The starting design was a 74-residue minibinder modelled against an S1 motif domain-containing protein. Every structure and every effect on binding described here was predicted by computation, not measured.

Target: MAREEIKGTGVDGNYWKPNQEGQEIEGKIIEFISGDYGEQMTIKTPDGNMIDLPAHSDLQDKQRFLKEGDYIYVTLEKLIPNSNPKYNDKKVYKVEREVEEQEKLDD

Starting design: GPTIRVPKRLLPDFFDDDDDEEIDIDIDELIEILLTMPPTYIINFFSYLSKTATDPTQKALYYRLVQEVYRRRQ

Backbone model:
């Protein structure tokens, strides 16, 4: 008999709060929201839900290259333990954007 | 060493961003934290603190914080 762990997506209400490596969310960027600690993205998931992404520095560093309308895949790639246990682990993300494939060679 | 009081929401890499509590952080520890952050985050963080610091002791700590972060990022 084998067991398989079922991981949640990390969605908590209208926020994506991943806490396990490999949790992923995808969707179309609808807007960038500015706050006191920088920009966050709001995406529309395939289910039609509007989900806010975290304001973590790794994401903020990467989202500068994105724009409204981009379809993205965001994965919690790595949790780096903080040496001080009172602080959360550092969350490192993989961010991918859909792009048009080059499809023609005969022209 | 001396501590400075900051809202946890200003440090979202370190605390949950839906946490509205404040925490006292040792100034040397906060310097180390800020040195791991992008420059735009540091600017926004200092802008917030400069607008909310009314106590002269806290202002002196903010000034020391700004100077040390700037010096170490040179």
């Amino acid at each position: 008999m084998a067991r398989e762990e079922i991981k949640g997506t990390g969605v908590d209400g209208n926020y994506w709060k991943p806490n396990q490596e490999g949790q992923e969310i995808e969707g179309k960027i609808i807007e960038f929201i500015s706050g006191d600690y920088g920009e966050q993205m709001t995406i529309k998931t395939p289910d039609g839900n509007m989900i806010d992404l975290p304001a973590h520095s790794d994401l903020q560093d990467k989202q500068r290259f994105l724009k409204e309308g981009d379809y993205i895949y965001v994965t919690l790639e790595k949790l780096i333990p903080n040496s001080n246990p009172k602080y959360n682990d550092k969350k490192v993300y993989k961010v991918e954007r859909e792009v048009e494939e080059q499809e023609k060679l005969d022209d | 060493g001396p501590t400075i009081r900051v809202p946890k929401r200003l440090l979202p890499d370190f605390f949950d961003d839906d946490d509205d509590e404040e925490i006292d952080i040792d100034i040397d520890e906060l310097i180390e934290i800020l040195l791991t952050m992008p420059p735009t985050y540091i600017i926004n963080f200092f802008s917030y603190l400069s607008k909310t610091a009314t106590d002269p002791t806290q202002k002196a700590l903010y000034y020391r914080l700004v100077q040390e972060v700037y010096r170490r990022r040179q």

A binder loop supplied much of the interface. Its Arg9 and Pro12 rested against target Tyr37, Asp13 engaged target His56, Ser57 and Lys90, and Asp16 hydrogen-bonded to target Asn88. The loop's Phe14 and Phe15 gathered around target Tyr87, together with Glu29 and Ile33 from the binder's first helix. Further along the binder, Pro38 met target Ser57, and Tyr41 in the second helix met target Tyr37. Each mutant was made from the best design so far, called the working design.

## Mutant 1: P12A and I33L

Introduced into the binder, P12A and I33L left predicted affinity about the same and were not kept. Ala12 retained the backbone hydrogen bond to target His56 but lost proline's packing against Tyr37 and Ala55, while Leu33 took over isoleucine's contact with target Tyr87. Elsewhere, new packing by binder Pro7 and Tyr41 may have offset lost polar links to target Lys90 and Asn84.

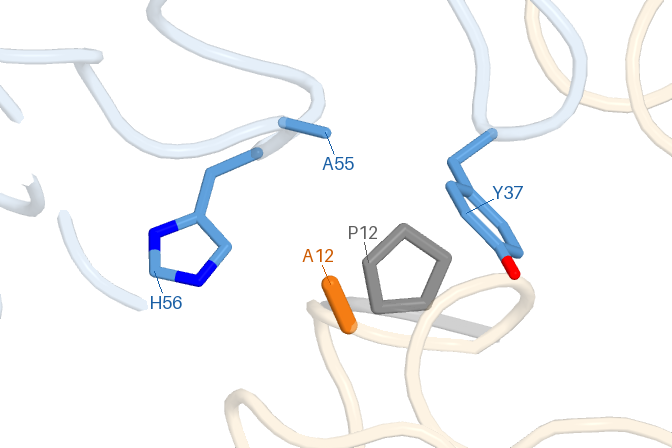
P12A beside target Tyr37, Ala55 and His56, with the old side chain gray, the new one orange and target residues blue. In every panel, a dashed line is a polar contact in that particular model; the text follows the consensus of the predictions, so the two can differ.

## Mutant 2: R9I and Y48L

Benchmarked against the working design, the R9I and Y48L mutant ranked about equally for predicted binding and was set aside. Ile9 lay against target Tyr37 as arginine had, suggesting that this contact needed no charge. In the second helix, Leu48 settled against target Asp36, which tyrosine had only grazed.

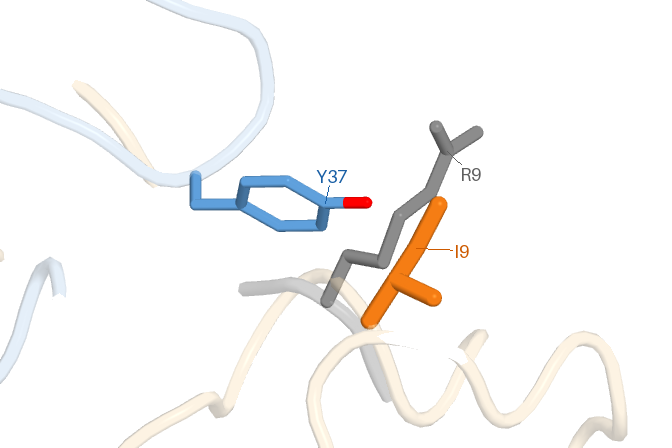
R9I next to target Tyr37.

## Mutant 3: F14Y and N44R

With F14Y and N44R applied, binding was expected to persist roughly unchanged, so neither was adopted. Tyr14 preserved the packing against target Tyr87 and the backbone hydrogen bond with Asn88. In the second helix, Asn44 had skimmed the target, whereas the longer arginine reached target Ser34 and Gly38, hydrogen-bonding to the serine without evident benefit.

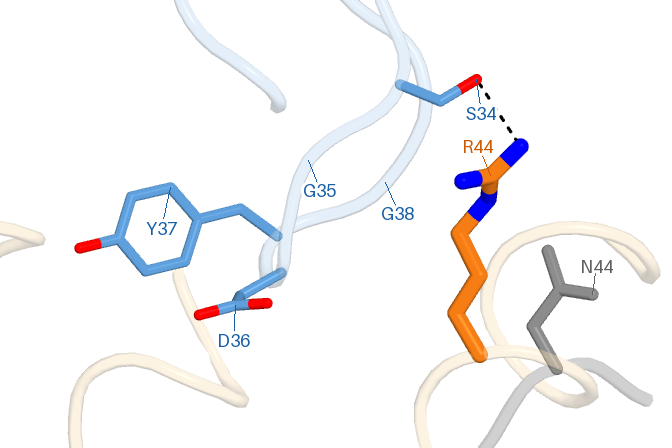
N44R with the target stretch from Ser34 to Gly38.

## Mutant 4: D16L, E29D and I33L

When introduced together, D16L, E29D and I33L impaired predicted binding and were dropped. No reliable model of the complex emerged. Leucine could not reproduce Asp16's side-chain hydrogen bond to target Asn88, and shortening Glu29 may have strained its polar links to target Asn84, Lys86 and Tyr87.

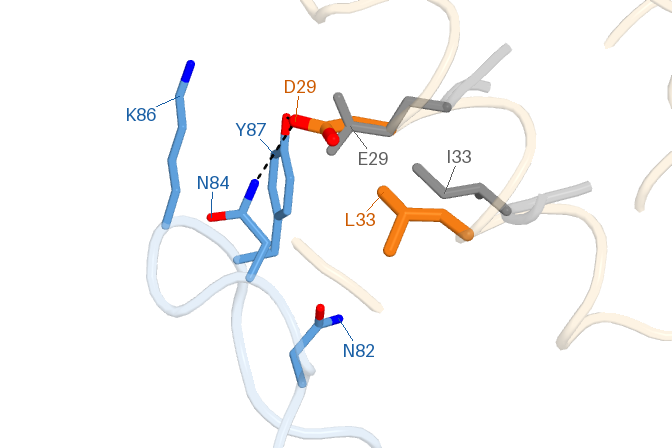
E29D and I33L near target Asn84, Lys86 and Tyr87.

## Mutant 5: D13Y, F14H and D16T

The loop mutations D13Y, F14H and D16T gave a severely compromised predicted affinity and were discarded. The binder could not be placed with confidence. Losing Asp13's salt bridge to target Lys90 was a plausible cause, but so was disturbing the hold of Phe14 and Asp16 on target Tyr87 and Asn88.

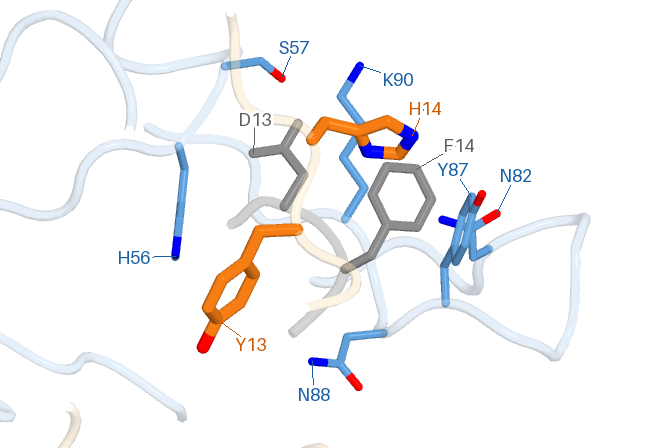
D13Y and F14H among target His56, Ser57, Tyr87, Asn88 and Lys90.

## Mutant 6: I33V and N44Y

Compared with the working design, the I33V and N44Y mutant ranked far lower for predicted binding and was rejected. Its position on the target was uncertain. Valine offered target Tyr87 less surface than isoleucine, while a rigid ring at binder position 44 may have crowded target Asp36 to Gly38, which asparagine had only brushed.

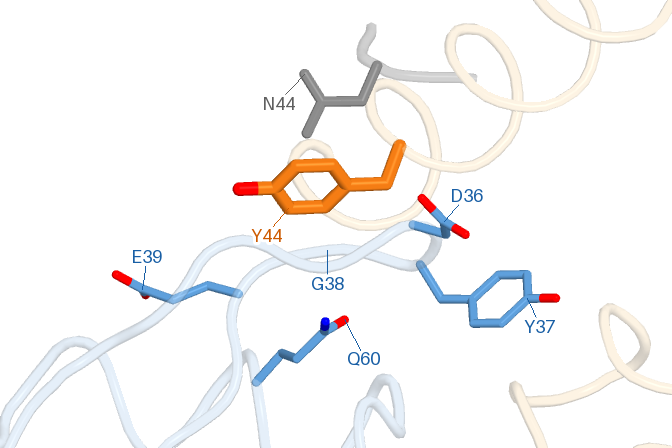
N44Y near target Asp36, Tyr37, Gly38 and Gln60.

## Mutant 7: D26E

When D26E was applied, modelled binding stayed much the same, and the working design stood. Neither acid made lasting contact with the target from this strand position. Binder Tyr41 picked up a contact with target Gln60, to no apparent advantage.

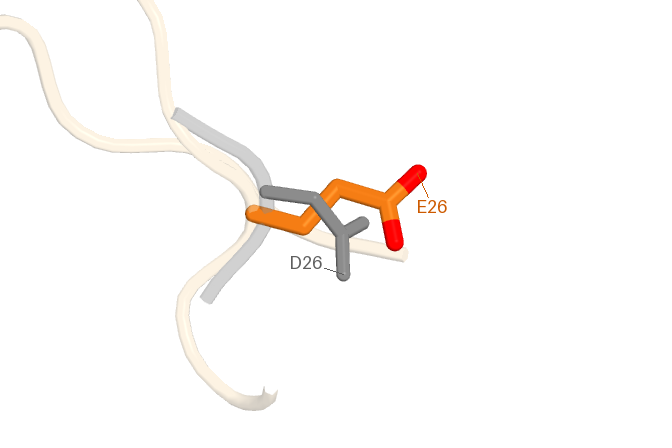
D26E, with no target residue close enough to be drawn.

## Mutant 8: R9K, I33M and Y41F

Introducing R9K, I33M and Y41F had little effect on predicted binding, and none was retained. Lys9 still lay against target Tyr37 and Met33 against target Tyr87, as might be expected of flexible chains with ample nonpolar surface. Phe41 only grazed target Tyr37, where tyrosine had packed, and binder Asp13 lost its salt bridge.

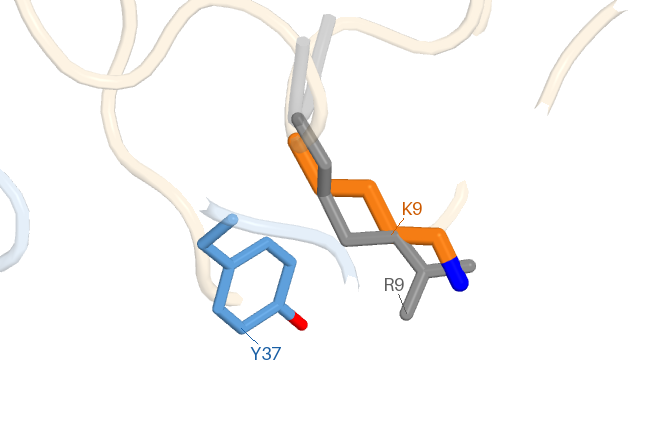
R9K beside target Tyr37.

## Mutant 9: I33L and T36M

Introduced into the first helix, I33L and T36M improved predicted affinity, and both entered the working design. Leu33 maintained the contact with target Tyr87. Thr36 had made no stable contact, but the longer methionine reached target Lys90, whose hydrocarbon stem can support nonpolar packing. Binder Ile25 also met Tyr87, while Asp18 lost a salt bridge to target Lys17. Methionine's reach was a likely contributor, although neither mutation was tested alone.

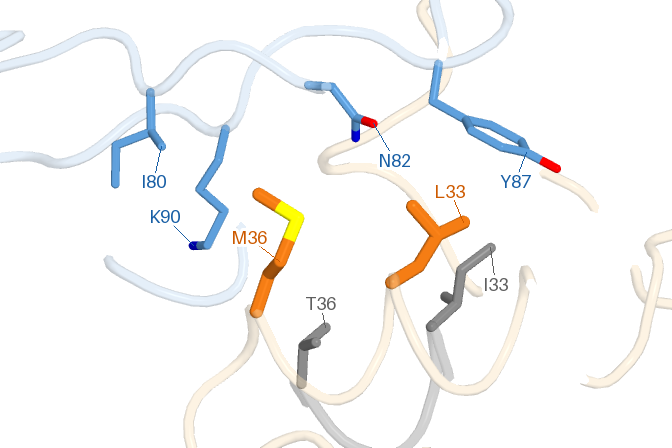
I33L and T36M with target Ile80, Asn82, Tyr87 and Lys90.

## Mutant 10: D16Y and Y41M

Against the new working design, the D16Y and Y41M mutant ranked far lower for computed binding and was discarded. Without a dependable structure, only the old contacts offered clues. A bulky ring may have disrupted Asp16's hydrogen bond to target Asn88, and methionine may have substituted poorly for Tyr41 against target Tyr37 and Ser57.

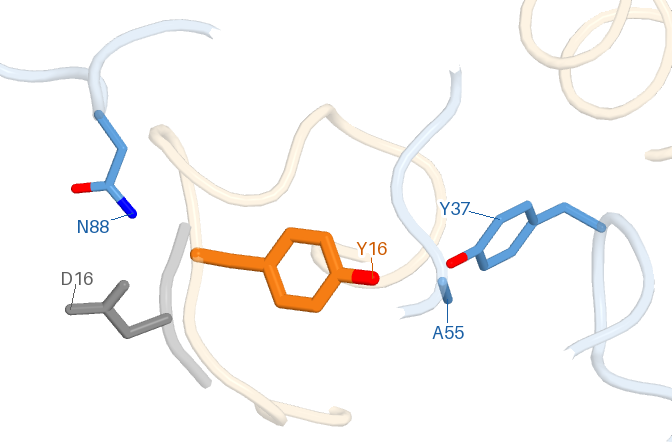
D16Y overlaid on the working design's pose, with target Tyr37, Ala55 and Asn88.

## Mutant 11: L10Y and D16Y

With L10Y and D16Y applied, binding was expected to weaken greatly, and both were dropped. The complex was not confidently modelled. Loop residue Leu10 had rested against target Tyr37, where a larger side chain may have fitted badly. The recurrence of D16Y cast suspicion on it without isolating its effect.

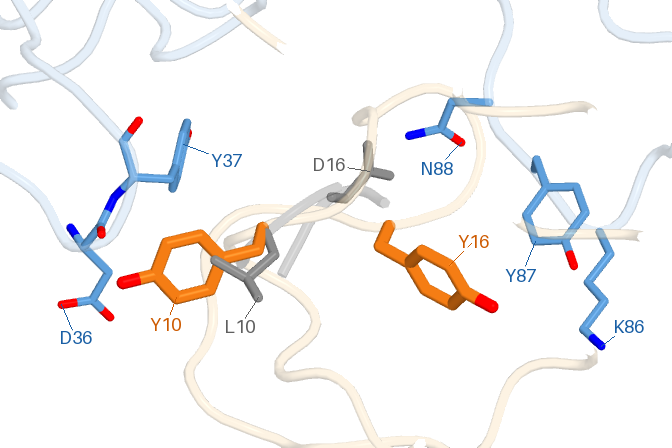
L10Y and D16Y overlaid on the working design's pose, near target Tyr37, Tyr87 and Asn88.

## Mutant 12: F15I and E22V

When introduced into this binder, F15I and E22V sharply impaired predicted binding, and the pair was rejected. No trustworthy pose was found. Phe15 had leaned on target Tyr87, whereas Glu22 sat in a strand without a regular target partner, so either altered packing or a change within the binder could have been responsible.

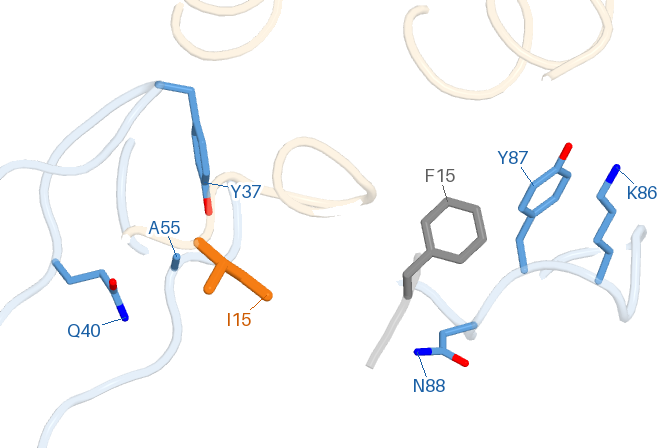
F15I overlaid on the working design's pose, with target Tyr37, Lys86, Tyr87 and Asn88.

## Mutant 13: D13E, L33Y and P38K

Together, D13E, L33Y and P38K compromised predicted affinity and were not kept. The binder shifted on the target. The longer Glu13 still reached target His56 and the Ser57 backbone, but lost the other Ser57 hydrogen bond and the Lys90 salt bridge. Tyr33 gave up leucine's contact with target Tyr87, and Lys38 met target Gln60 instead of Ser57 and Asp61. Any of the three could have driven the shift.

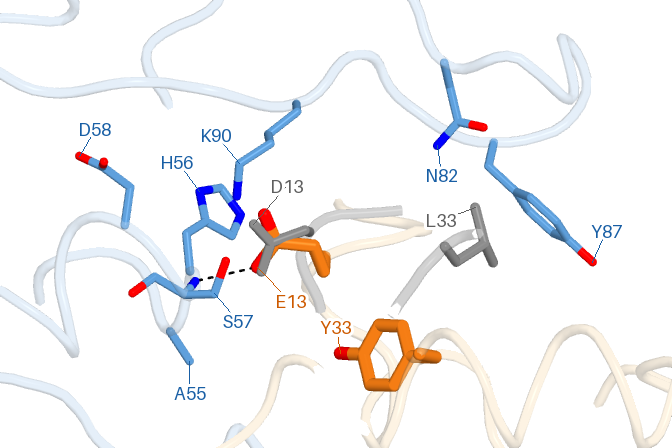
D13E and L33Y with target His56, Ser57, Tyr87 and Lys90.

## Mutant 14: D13S and M36Q

Benchmarked against the working design, the D13S and M36Q mutant ranked far lower for predicted binding and was set aside. Its placement was unresolved, but both original residues had touched target Lys90. Removing the charge of one and making the other more polar may have loosened that hold twice over.

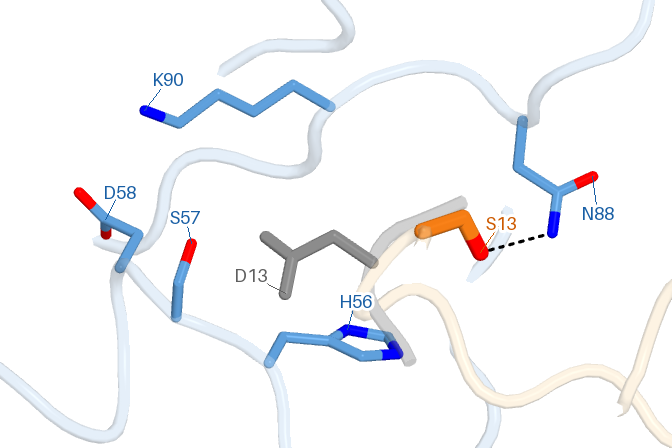
D13S beside target His56, Ser57 and Lys90.

## Mutant 15: P12A, F14Y and I25V

When P12A, F14Y and I25V were applied, binding was predicted to strengthen, and all three were carried forward. Tyr14 kept phenylalanine's contacts with target Tyr87 and Asn88 and extended to Lys90. The smaller residues loosened their contacts: Ala12 only brushed target Ala55 and His56, as did the strand's Val25 with target Tyr87. Binder Thr40 gained a hydrogen bond to target Asp61, while Arg9 lost a salt bridge to target Asp36. P12A and F14Y had each appeared in a neutral mutant, so the gain may have depended on I25V or on the combination.

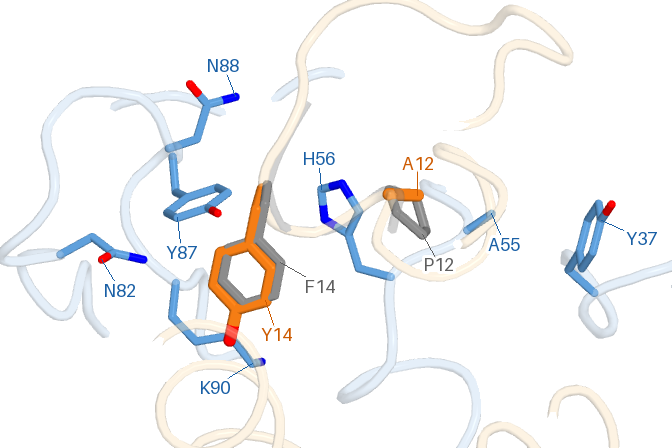
P12A and F14Y among target Ala55, His56, Tyr87, Asn88 and Lys90.

## Mutant 16: D13K

Introduced alone, D13K severely impaired predicted binding and was rejected. Although no reliable pose resulted, the loss could be assigned to a single position. Lysine probably replaced the attraction to target Lys90 with repulsion and upset aspartate's hydrogen bonds to target Ser57.

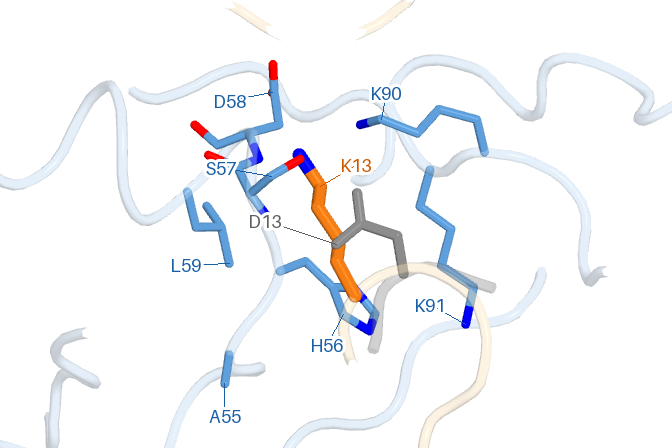
D13K overlaid on the working design's pose, near target His56, Ser57 and Lys90.

## Mutant 17: L10T, A12N and M37L

Placed in the binder's loops, L10T, A12N and M37L gave a reduced predicted affinity and were dropped. Thr10 still met target Tyr37, though with less nonpolar surface to offer, and Asn12 remained at the fringe of target Ala55 and His56. Leu37 touched target Lys90 where methionine had touched Ser57. Binder Asp13 and Tyr14 both stopped packing against that lysine, suggesting that the new contact came at their expense.

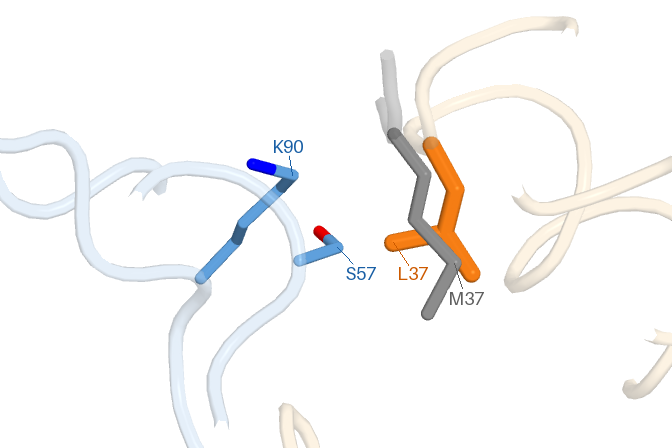
M37L with target Ser57 and Lys90.

## Mutant 18: F15I

Compared with the working design, the F15I mutant ranked higher for predicted binding and was adopted. Isoleucine lay against target Tyr87 just as phenylalanine had, so the contacts did not explain the gain. The result pointed to E22V as the liability in mutant 12, although the surrounding binder sequence had also changed since then.

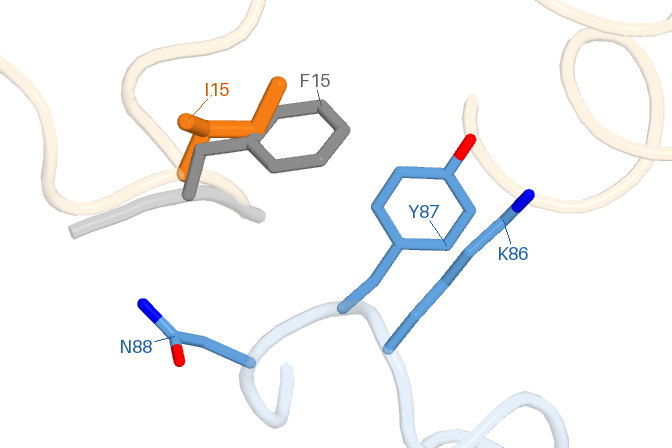
F15I beside target Lys86, Tyr87 and Asn88.

## The final design and the target's preferences

Mutant 18 was the best design overall, carrying P12A, F14Y, F15I, I25V, I33L and T36M. It ranked far above the starting design for predicted binding, and its interface was modelled with moderate confidence.

Final design: GPTIRVPKRLLADYIDDDDDEEIDVDIDELIELLLMMPPTYIINFFSYLSKTATDPTQKALYYRLVQEVYRRRQ

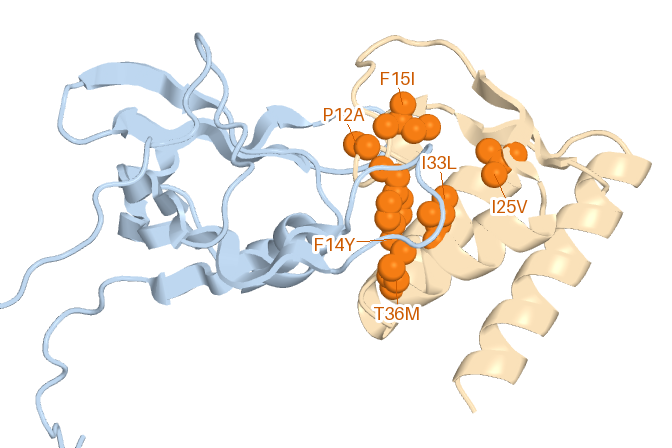
The whole final complex, with the target pale blue, the binder pale orange and side chains that differ from the start as orange spheres.

The predictions favored a short acid at binder position 13, where aspartate linked target Ser57 and Lys90, with Tyr14 and Met36 packed against the same lysine. Around target Tyr87, they favored an aromatic ring at binder position 14 and aliphatic side chains at 15 and 33. Polar links flanked this cluster, from binder Asp16 to target Asn88 and from binder Glu29 to target Asn84, Lys86 and Tyr87.

Target Tyr37 formed another packing site, covered by binder Pro7, Arg9, Leu10 and Tyr48, and position 9 tolerated isoleucine or lysine. On the target helix running through Ser57 to Asp61, binder Met37, Pro38 and Tyr41 supplied packing and Thr40 a hydrogen bond.

The clearest thing to avoid was lysine at binder position 13. The predictions also disfavored every other mutant that replaced Asp13 or Asp16, and those placing tyrosine at 10, 33 or 44, though these mutations always came with others. Overall, they favored keeping the binder's interface acids at 13, 16 and 29 while refining the packing around target Tyr87 and Lys90.